Designing a minibinder against bacterial large ribosomal subunit protein bL12

Target sequence: MGDVAGVMNGVKGLSDEERSQVVLETIASGSVIWLSNLKKQFETKFGVTAAVAMAAGPAAAGPAAAAAPEAPTSFDVILEPSTPDKKIGVIKVVRTMTDLGLKEAKQLVDEAPKTLKTGLSKEDAEKVKKEIEAAGGVCKIKGS

Starting binder: SHLSPSEQLKLLIRIFAKVAKAWVKAMKNAKNKKIKREFEEGAELVEELYQYVEKKPFSDEQLAQIGSNMLDLLIEMRALIEKYNQ

Predicted starting complex, target first:
């Protein structure tokens, strides 16, 4: 029975504890799609900006065939500490960039400052930095 | 009386943490140890966020971001349940 009006009438007669339990059970039974829609509604209601990694192309394409013999060839990205409210977003991006599991990625974020990636081109290092910053994290690029 | 936005967010965050715990408990006898471990790790992270909310004040904007991140974790955990049952 998918009658929202009837369900809402029933909920009006419940104690605060009983209403909390109904909400818990409703969420716990939700499909991936249902939960994704709930997240969108939550973000709209509470004004959350979707802070996803902005996978914009390079701000400027590097010149092709340019010979630059003094150019640095390798860069490292150093992850800096994250606040609790940004931590999950940073962990998700770190998992995407590394082969780490959830526990290892969490540990890396918790123990920052830590080296996140090594041996990147300048272009790739800047891309990684932008993805971390889009998640609300902070990182630095160091020539290696 | 009527709940403030801050009180609504804290209630939802607590409920999200309880959902994660319920899923881990329901999966405690799961034969796939890797999936069981992944649920436990996700639930630990969700609980850590909930403990932060209990231990220090956050702005409404921060609470909303924490809640959104906890929902992302719940979505990932639910996807594992659906994959495991296939």
């Amino acid at each position: 029975m998918g009658d929202v009006a009837g369900v809402m009438n029933g909920v009006k007669g419940l104690s605060d504890e009983e209403r909390s339990q109904v909400v818990l059970e409703t969420i716990a039974s939700g499909s991936v799609i249902w939960l994704s829609n709930l997240k969108k509604q939550f973000e709209t209601k509470f004004g959350v900006t979707a802070a996803v990694a902005m996978a914009a192309g390079p701000a400027a394409a590097g010149p092709a065939a340019a010979a630059a013999p003094e150019a640095p060839t390798s860069f490292d990205v150093i992850l800096e500490p994250s606040t609790p409210d940004k931590k999950i977003g940073v962990i998700k991006v770190v998992r995407t960039m590394t082969d780490l599991g959830l526990k290892e990625a969490k540990q890396l974020v918790d123990e920052a400052p830590k080296t996140l990636k090594t041996g990147l081109s300048k272009e790739d290092a800047e891309k990684v930095k932008k993805e971390i910053e889009a998640a609300g994290g902070v990182c630095k690029i160091k020539g290696s | 009386s009527h709940l403030s936005p801050s009180e609504q967010l804290k209630l939802l965050i607590r409920i999200f943490a309880k959902v994660a715990k319920a899923w881990v408990k329901a999966m405690k006898n799961a034969k796939n140890k890797k999936i069981k471990r992944e649920f436990e790790e996700g639930a630990e992270l969700v609980e850590e966020l909930y403990q932060y909310v209990e231990k220090k004040p956050f702005s409404d904007e921060q609470l909303a971001q924490i809640g959104s991140n906890m929902l992302d974790l719940l979505i990932e955990m639910r996807a594992l349940i659906e994959k495991y049952n296939q």

All structures and binding changes described here are computational predictions, not experimental observations.

Step 1. Following Pro5→Thr in the binder's first helix, predicted binding is essentially unaltered. Proline only grazes the target's Phe46, whereas threonine rests against it, and binder Glu41 picks up a contact with target Leu102. These additions bring no clear benefit, so the starting design remains the template, the best design so far on which each step builds.

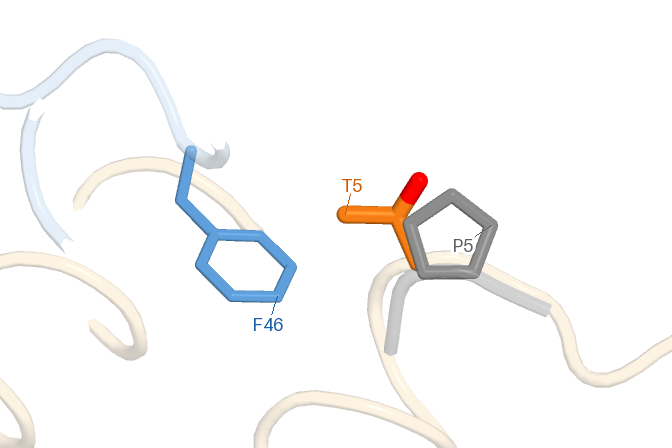
Pro5→Thr beside target Phe46, with the old side chain in gray, the new one in orange and target residues in blue. These views use one predicted model apiece and draw its polar contacts as dashes; a bond that most other predictions lack is treated as absent in the text.

Step 2. Leu9→His, also in helix 1, looks like a downgrade in the model. Leucine lies against the target's Phe42 and Phe46, but histidine keeps only Phe46. Binder Gln8 and Phe16 also lose their contacts with this aromatic pair. A polar ring is probably a poor match for so greasy a patch, and leucine stays.

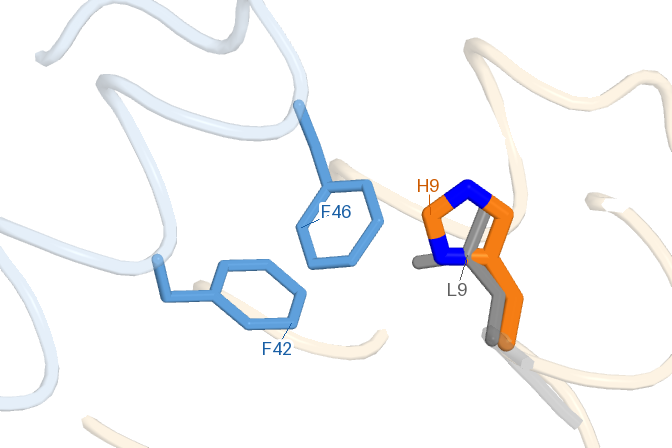
Leu9→His with target Phe42 and Phe46.

Step 3. The helix 2 substitution Glu48→Tyr is predicted to be affinity-neutral. Glutamate forms salt bridges with the target's Lys87 and Lys106 but sits near the like-charged Asp110. Tyrosine leans on all three, reaches target Ile88 and Ile91, and hydrogen-bonds to Asp110, while salt bridges elsewhere rearrange. The new packing seems to offset the lost charge pairing, and the template is unchanged.

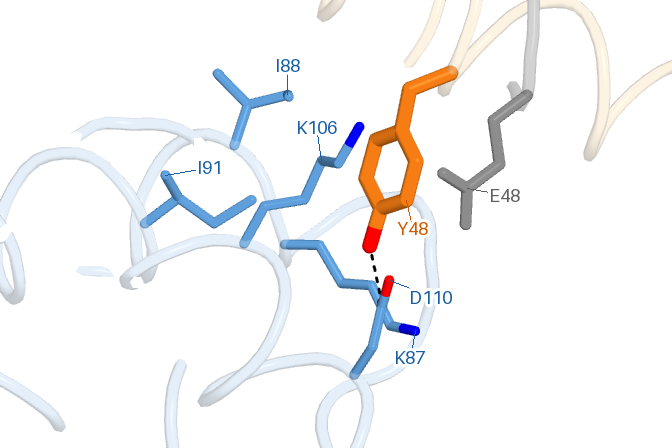
Glu48→Tyr among target Lys87, Ile88, Ile91, Lys106 and Asp110.

Step 4. Gln65→Leu, in helix 3, leaves predicted binding about where it was. Glutamine brushes the target's Val48 and Asp85, and leucine does the same while also skimming Lys86. A hydrophobic side chain presumably gains little without a surface to settle on. Glutamine is retained.

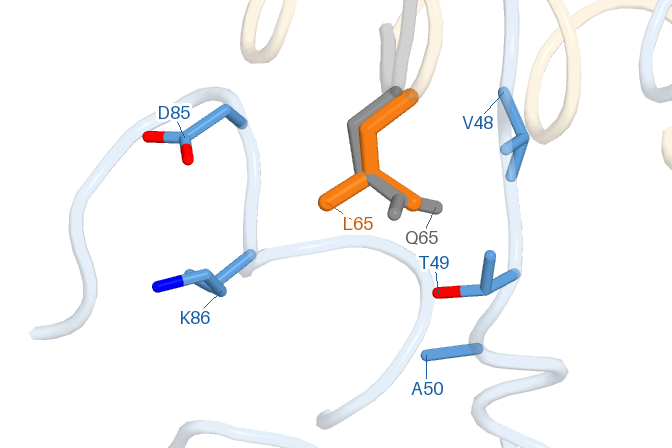
Gln65→Leu near target Val48, Thr49, Ala50, Asp85 and Lys86.

Step 5. With Ala22→Glu in helix 1 and Glu41→Val and Tyr52→Ala in helix 2, computed affinity improves. Position 22 goes from no stable contact to a light touch on target Leu24. Valine keeps Glu41's contact with target Lys103 and adds Leu102, a natural nonpolar partner. Ala52 still meets target Pro84, which binder Leu49 now reaches too, perhaps because the bulky ring is gone. Credit cannot be divided among the substitutions, and all three enter the template.

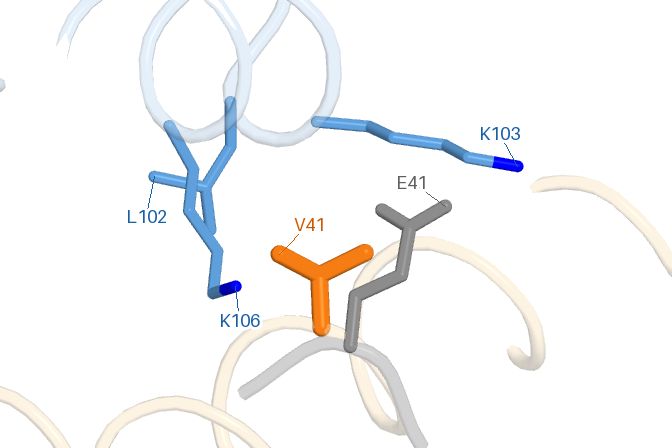
Glu41→Val with target Leu102, Lys103 and Lys106.

Step 6. After Val41→Met, modelled binding is reduced. Methionine keeps valine's contacts with the target's Leu102 and Lys103 and extends to Lys106, while binder Glu22 comes near the like-charged target Glu25. The contacts do not clearly explain the loss, though a long, flexible chain may cost more to hold in place than compact valine. Valine stays.

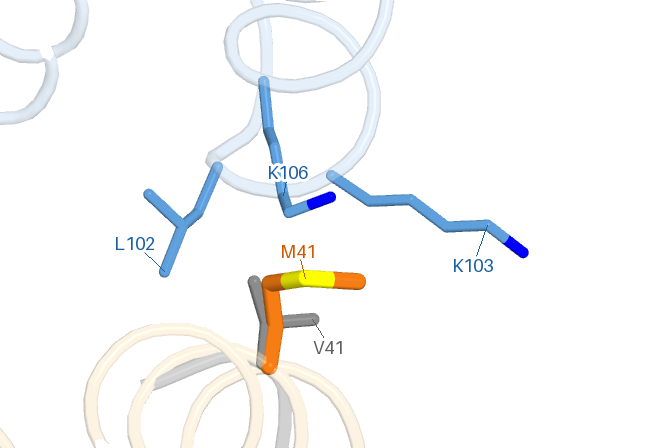
Val41→Met with target Leu102, Lys103 and Lys106.

Step 7. Leu45→Val, in helix 2, comes out as a large predicted downgrade. Leucine spans the target's Ile88, Ile91, Leu102 and Lys106, whereas valine reaches only Ile88 and Lys106. Binder Glu38 gains packing and a backbone hydrogen bond with target Leu102, without making up the difference. Valine is probably too short to fill this hydrophobic site, and the template keeps leucine.

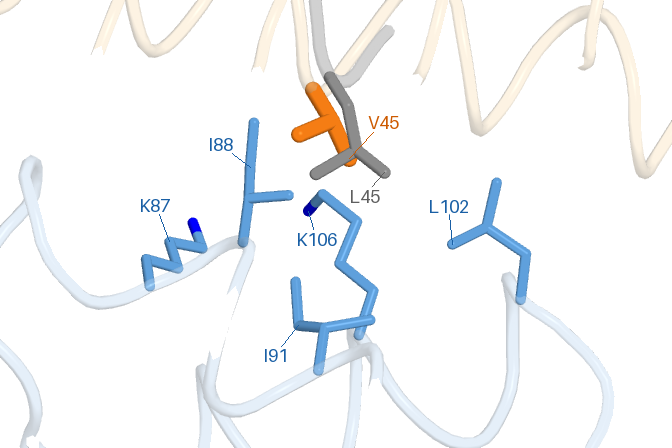
Leu45→Val among target Lys87, Ile88, Ile91, Leu102 and Lys106.

Step 8. The model classes Val19→Met, in helix 1, as affinity-reducing. Both side chains sit against the target's Leu24, Ile27 and Ala28, so the telling changes are next door. Binder Phe16 loses target Ile27, and binder Trp23 loses both its packing and its backbone hydrogen bond with target Ala28. The longer side chain may prop the helices apart, and it is not adopted.

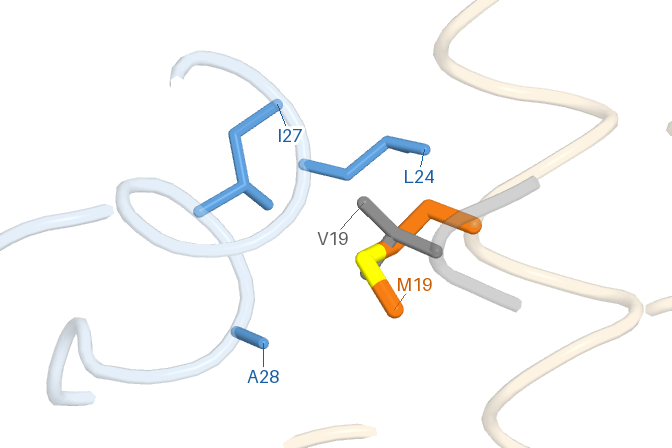
Val19→Met against target Leu24, Ile27 and Ala28.

Step 9. Leu9→Phe in helix 1, together with Ile66→Leu and Ser68→Asp in helix 3, weakens predicted binding. Phe9 still meets target Phe42 and Phe46, but binder Gln8 and Phe16 lose their hold on them, as with His9. Leu66 keeps target Asp85 but gives up Pro84. Asp68 gains a salt bridge with target Lys39, yet trades serine's hydrogen bond to target Glu43 for likely repulsion. Any of these could be responsible, and none is kept.

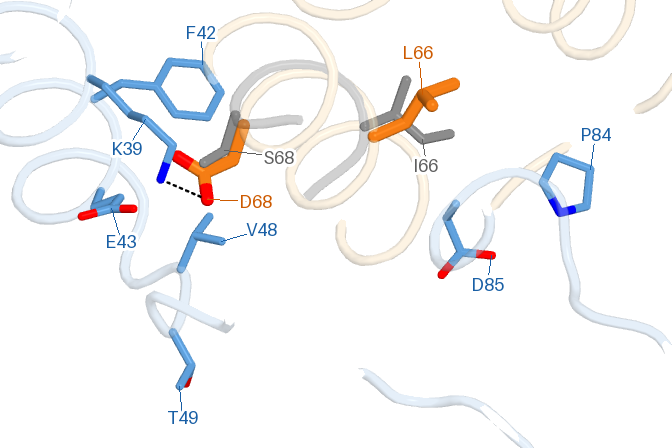
Ser68→Asp and Ile66→Leu with target Lys39, Phe42, Glu43, Val48, Thr49, Pro84 and Asp85.

Step 10. With Ile15→His in helix 1, computed affinity is maintained. Histidine preserves isoleucine's packing on the target's Val23 and Leu24 and adds a hydrogen bond to Ser20, while binder Lys18 slips off Leu24. Histidine may be tolerated here, unlike at position 9, because it finds a polar partner. The template keeps isoleucine.

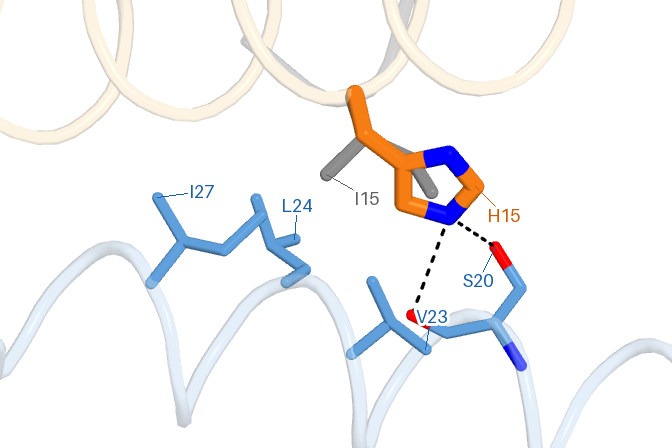
Ile15→His with target Ser20, Val23, Leu24 and Ile27.

Step 11. Following Lys56→Gln, in the loop after helix 2, predicted binding is enhanced. Neither residue makes a lasting contact with the target, and the only new interaction puts binder Glu22 near the like-charged target Glu25. The contacts therefore do not explain the gain, which might reflect loop conformation or overall charge. Gln56 joins the template.

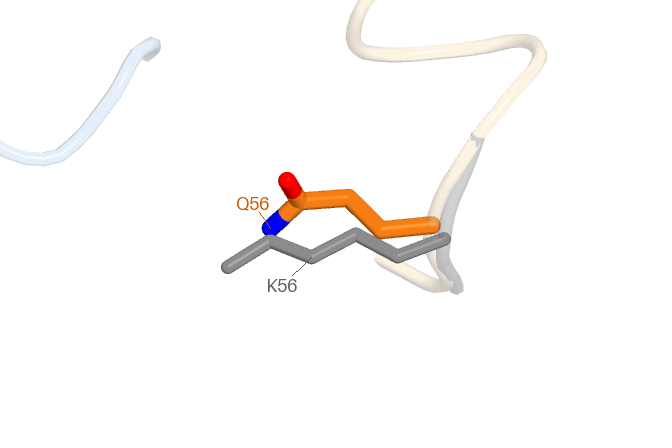
Lys56→Gln, with no target residue close enough to draw.

Step 12. Asn32→Asp, in the loop after helix 1, looks like a wash in the model. Neither side chain engages the target, and no other contacts change. The added charge is probably too remote to matter, and asparagine remains.

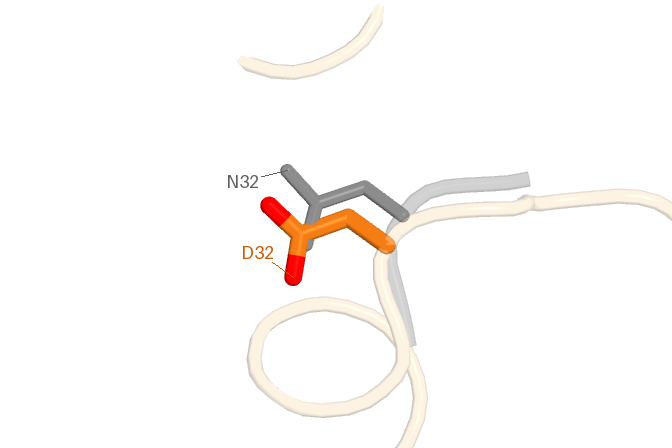
Asn32→Asp, with no target residue close enough to draw.

Step 13. The combination of Leu45→Lys and Glu48→Arg in helix 2 with Asp72→Glu in helix 3 is predicted to be affinity-reducing. The binder shifts on the target. Lys45 loses all of leucine's contacts, and Arg48 leaves target Lys87 and Lys106 for Thr73. Glu72 keeps the salt bridge to target Lys39 but not Lys92, and binder Val41 detaches. Two positive charges facing a hydrophobic, lysine-rimmed site are a plausible cause, although neither is tested alone. The template stands.

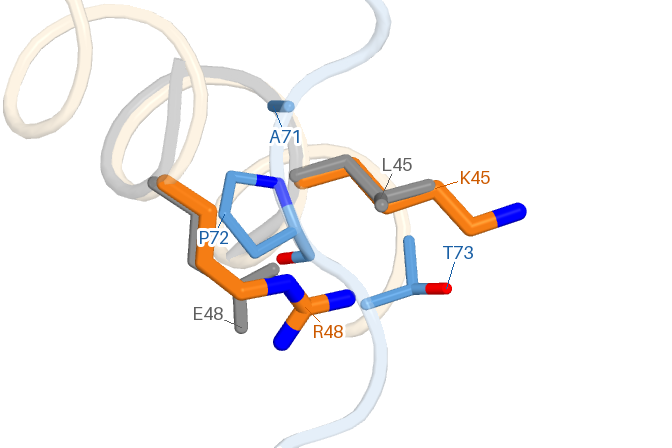
Leu45→Lys and Glu48→Arg near target Ala71, Pro72 and Thr73, with the old binder laid onto the new pose.

Step 14. Gly42→Arg, in helix 2, strengthens predicted binding. Glycine scarcely reaches the target's Leu102, whereas arginine lies against it. The gain comes despite a like charge at nearby target Arg95 and the loss of binder Leu45's contact with target Ile91. Arginine's long aliphatic stem may supply useful packing, and replacing glycine may steady the helix. Arg42 is carried forward.

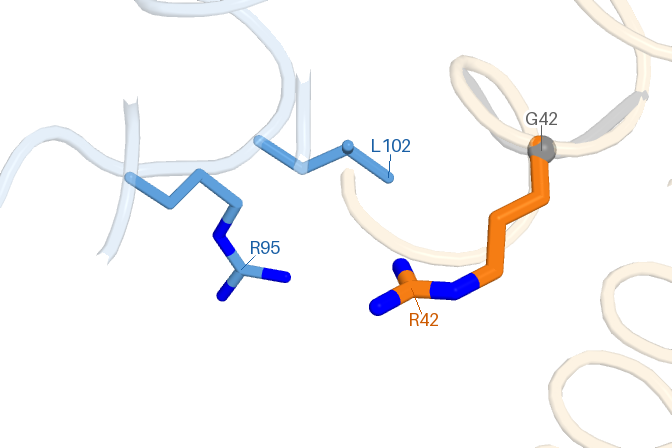
Gly42→Arg with target Arg95 and Leu102.

Step 15. With Leu73→Lys in helix 3, computed affinity worsens sharply. Leucine only grazes target Ile88, yet with lysine, which finds no stable partner, the binder shifts and its Val41 loses target Leu102 and Lys103. Leu73 may help pack the binder's own helices, or a positive charge may be unwelcome near the target's basic face. Leucine is kept.

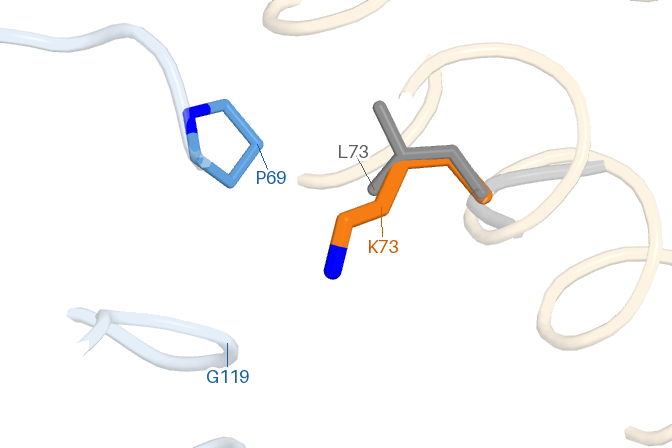
Leu73→Lys with target Pro69 and Gly119, the old binder laid onto the new pose.

Step 16. After Ala79→Leu in helix 3, modelled binding is much the same. Leucine turns alanine's faint touch on target Val32 into real packing. Binder Arg78 and Glu82 already cover that residue, which may leave little to gain. Alanine stays.

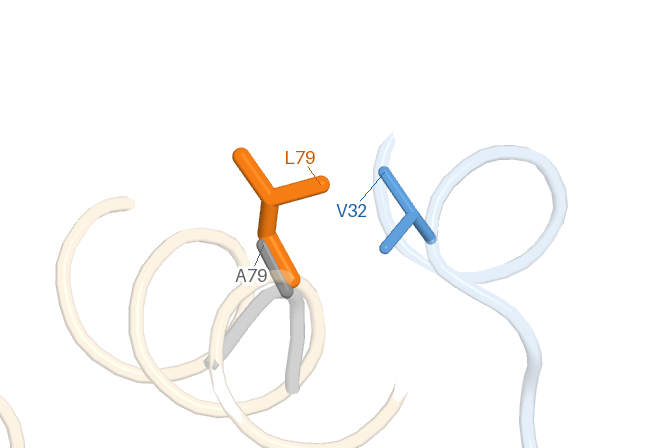
Ala79→Leu beside target Val32.

Step 17. Ile66→Gly, in helix 3, looks like a downgrade in the prediction. Isoleucine rests on the target's Pro84 and Asp85, while glycine merely skims Asp85. Binder Leu49 also loses target Ile88, and binder Leu45 trades target Leu102 for Ile91. Removing the side chain probably leaves a gap and loosens the helix, so isoleucine remains.

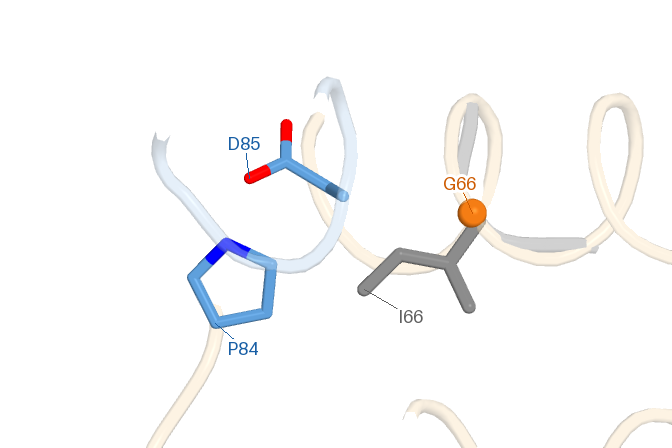
Ile66→Gly with target Pro84 and Asp85.

The best design is the template from step 14, carrying Ala22→Glu, Glu41→Val, Gly42→Arg, Tyr52→Ala and Lys56→Gln. It is predicted to bind far better than the starting design, with a confidently modelled interface.

Final binder: SHLSPSEQLKLLIRIFAKVAKEWVKAMKNAKNKKIKREFEVRAELVEELYQAVEKQPFSDEQLAQIGSNMLDLLIEMRALIEKYNQ

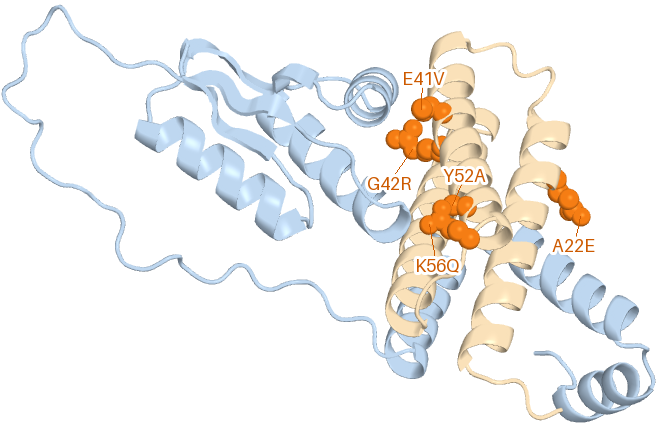
The final complex, with the target in pale blue, the binder in pale orange and side chains that differ from the start as orange spheres.

The predictions favor a binder that covers two regions of bL12 with well-fitted nonpolar side chains. In the first, binder Leu9, Leu12 and Phe16 meet the target's aromatic patch at Phe42 and Phe46. Binder Val19 sits on target Leu24, Ile27 and Ala28, where its small size seems to let binder Trp23 reach the backbone. In the second, around target Pro84, Ile88 and Leu102, the model prefers leucine's reach at binder position 45, compact valine at 41, arginine over glycine at 42 and isoleucine over glycine at 66. Binder Leu73 is worth preserving despite its slight contact, and the loop favors Gln56 over lysine.

Polar contacts complete the modelled interface. Binder Glu44, Glu48 and Asp72 pair with target lysines, although tyrosine serves about as well at 48. Binder Ser68 hydrogen-bonds to target Glu43, and binder Asn69, Arg78 and Glu82 to the target's backbone.

The predictions argue against histidine at binder position 9, methionine at 19 or 41, shortening Leu45, lysine at 73, and positive charges at 45 and 48 together. Extra contacts at positions 5, 15 and 79 bring no clear computed gain, so fit appears to matter more than simply touching more of the target.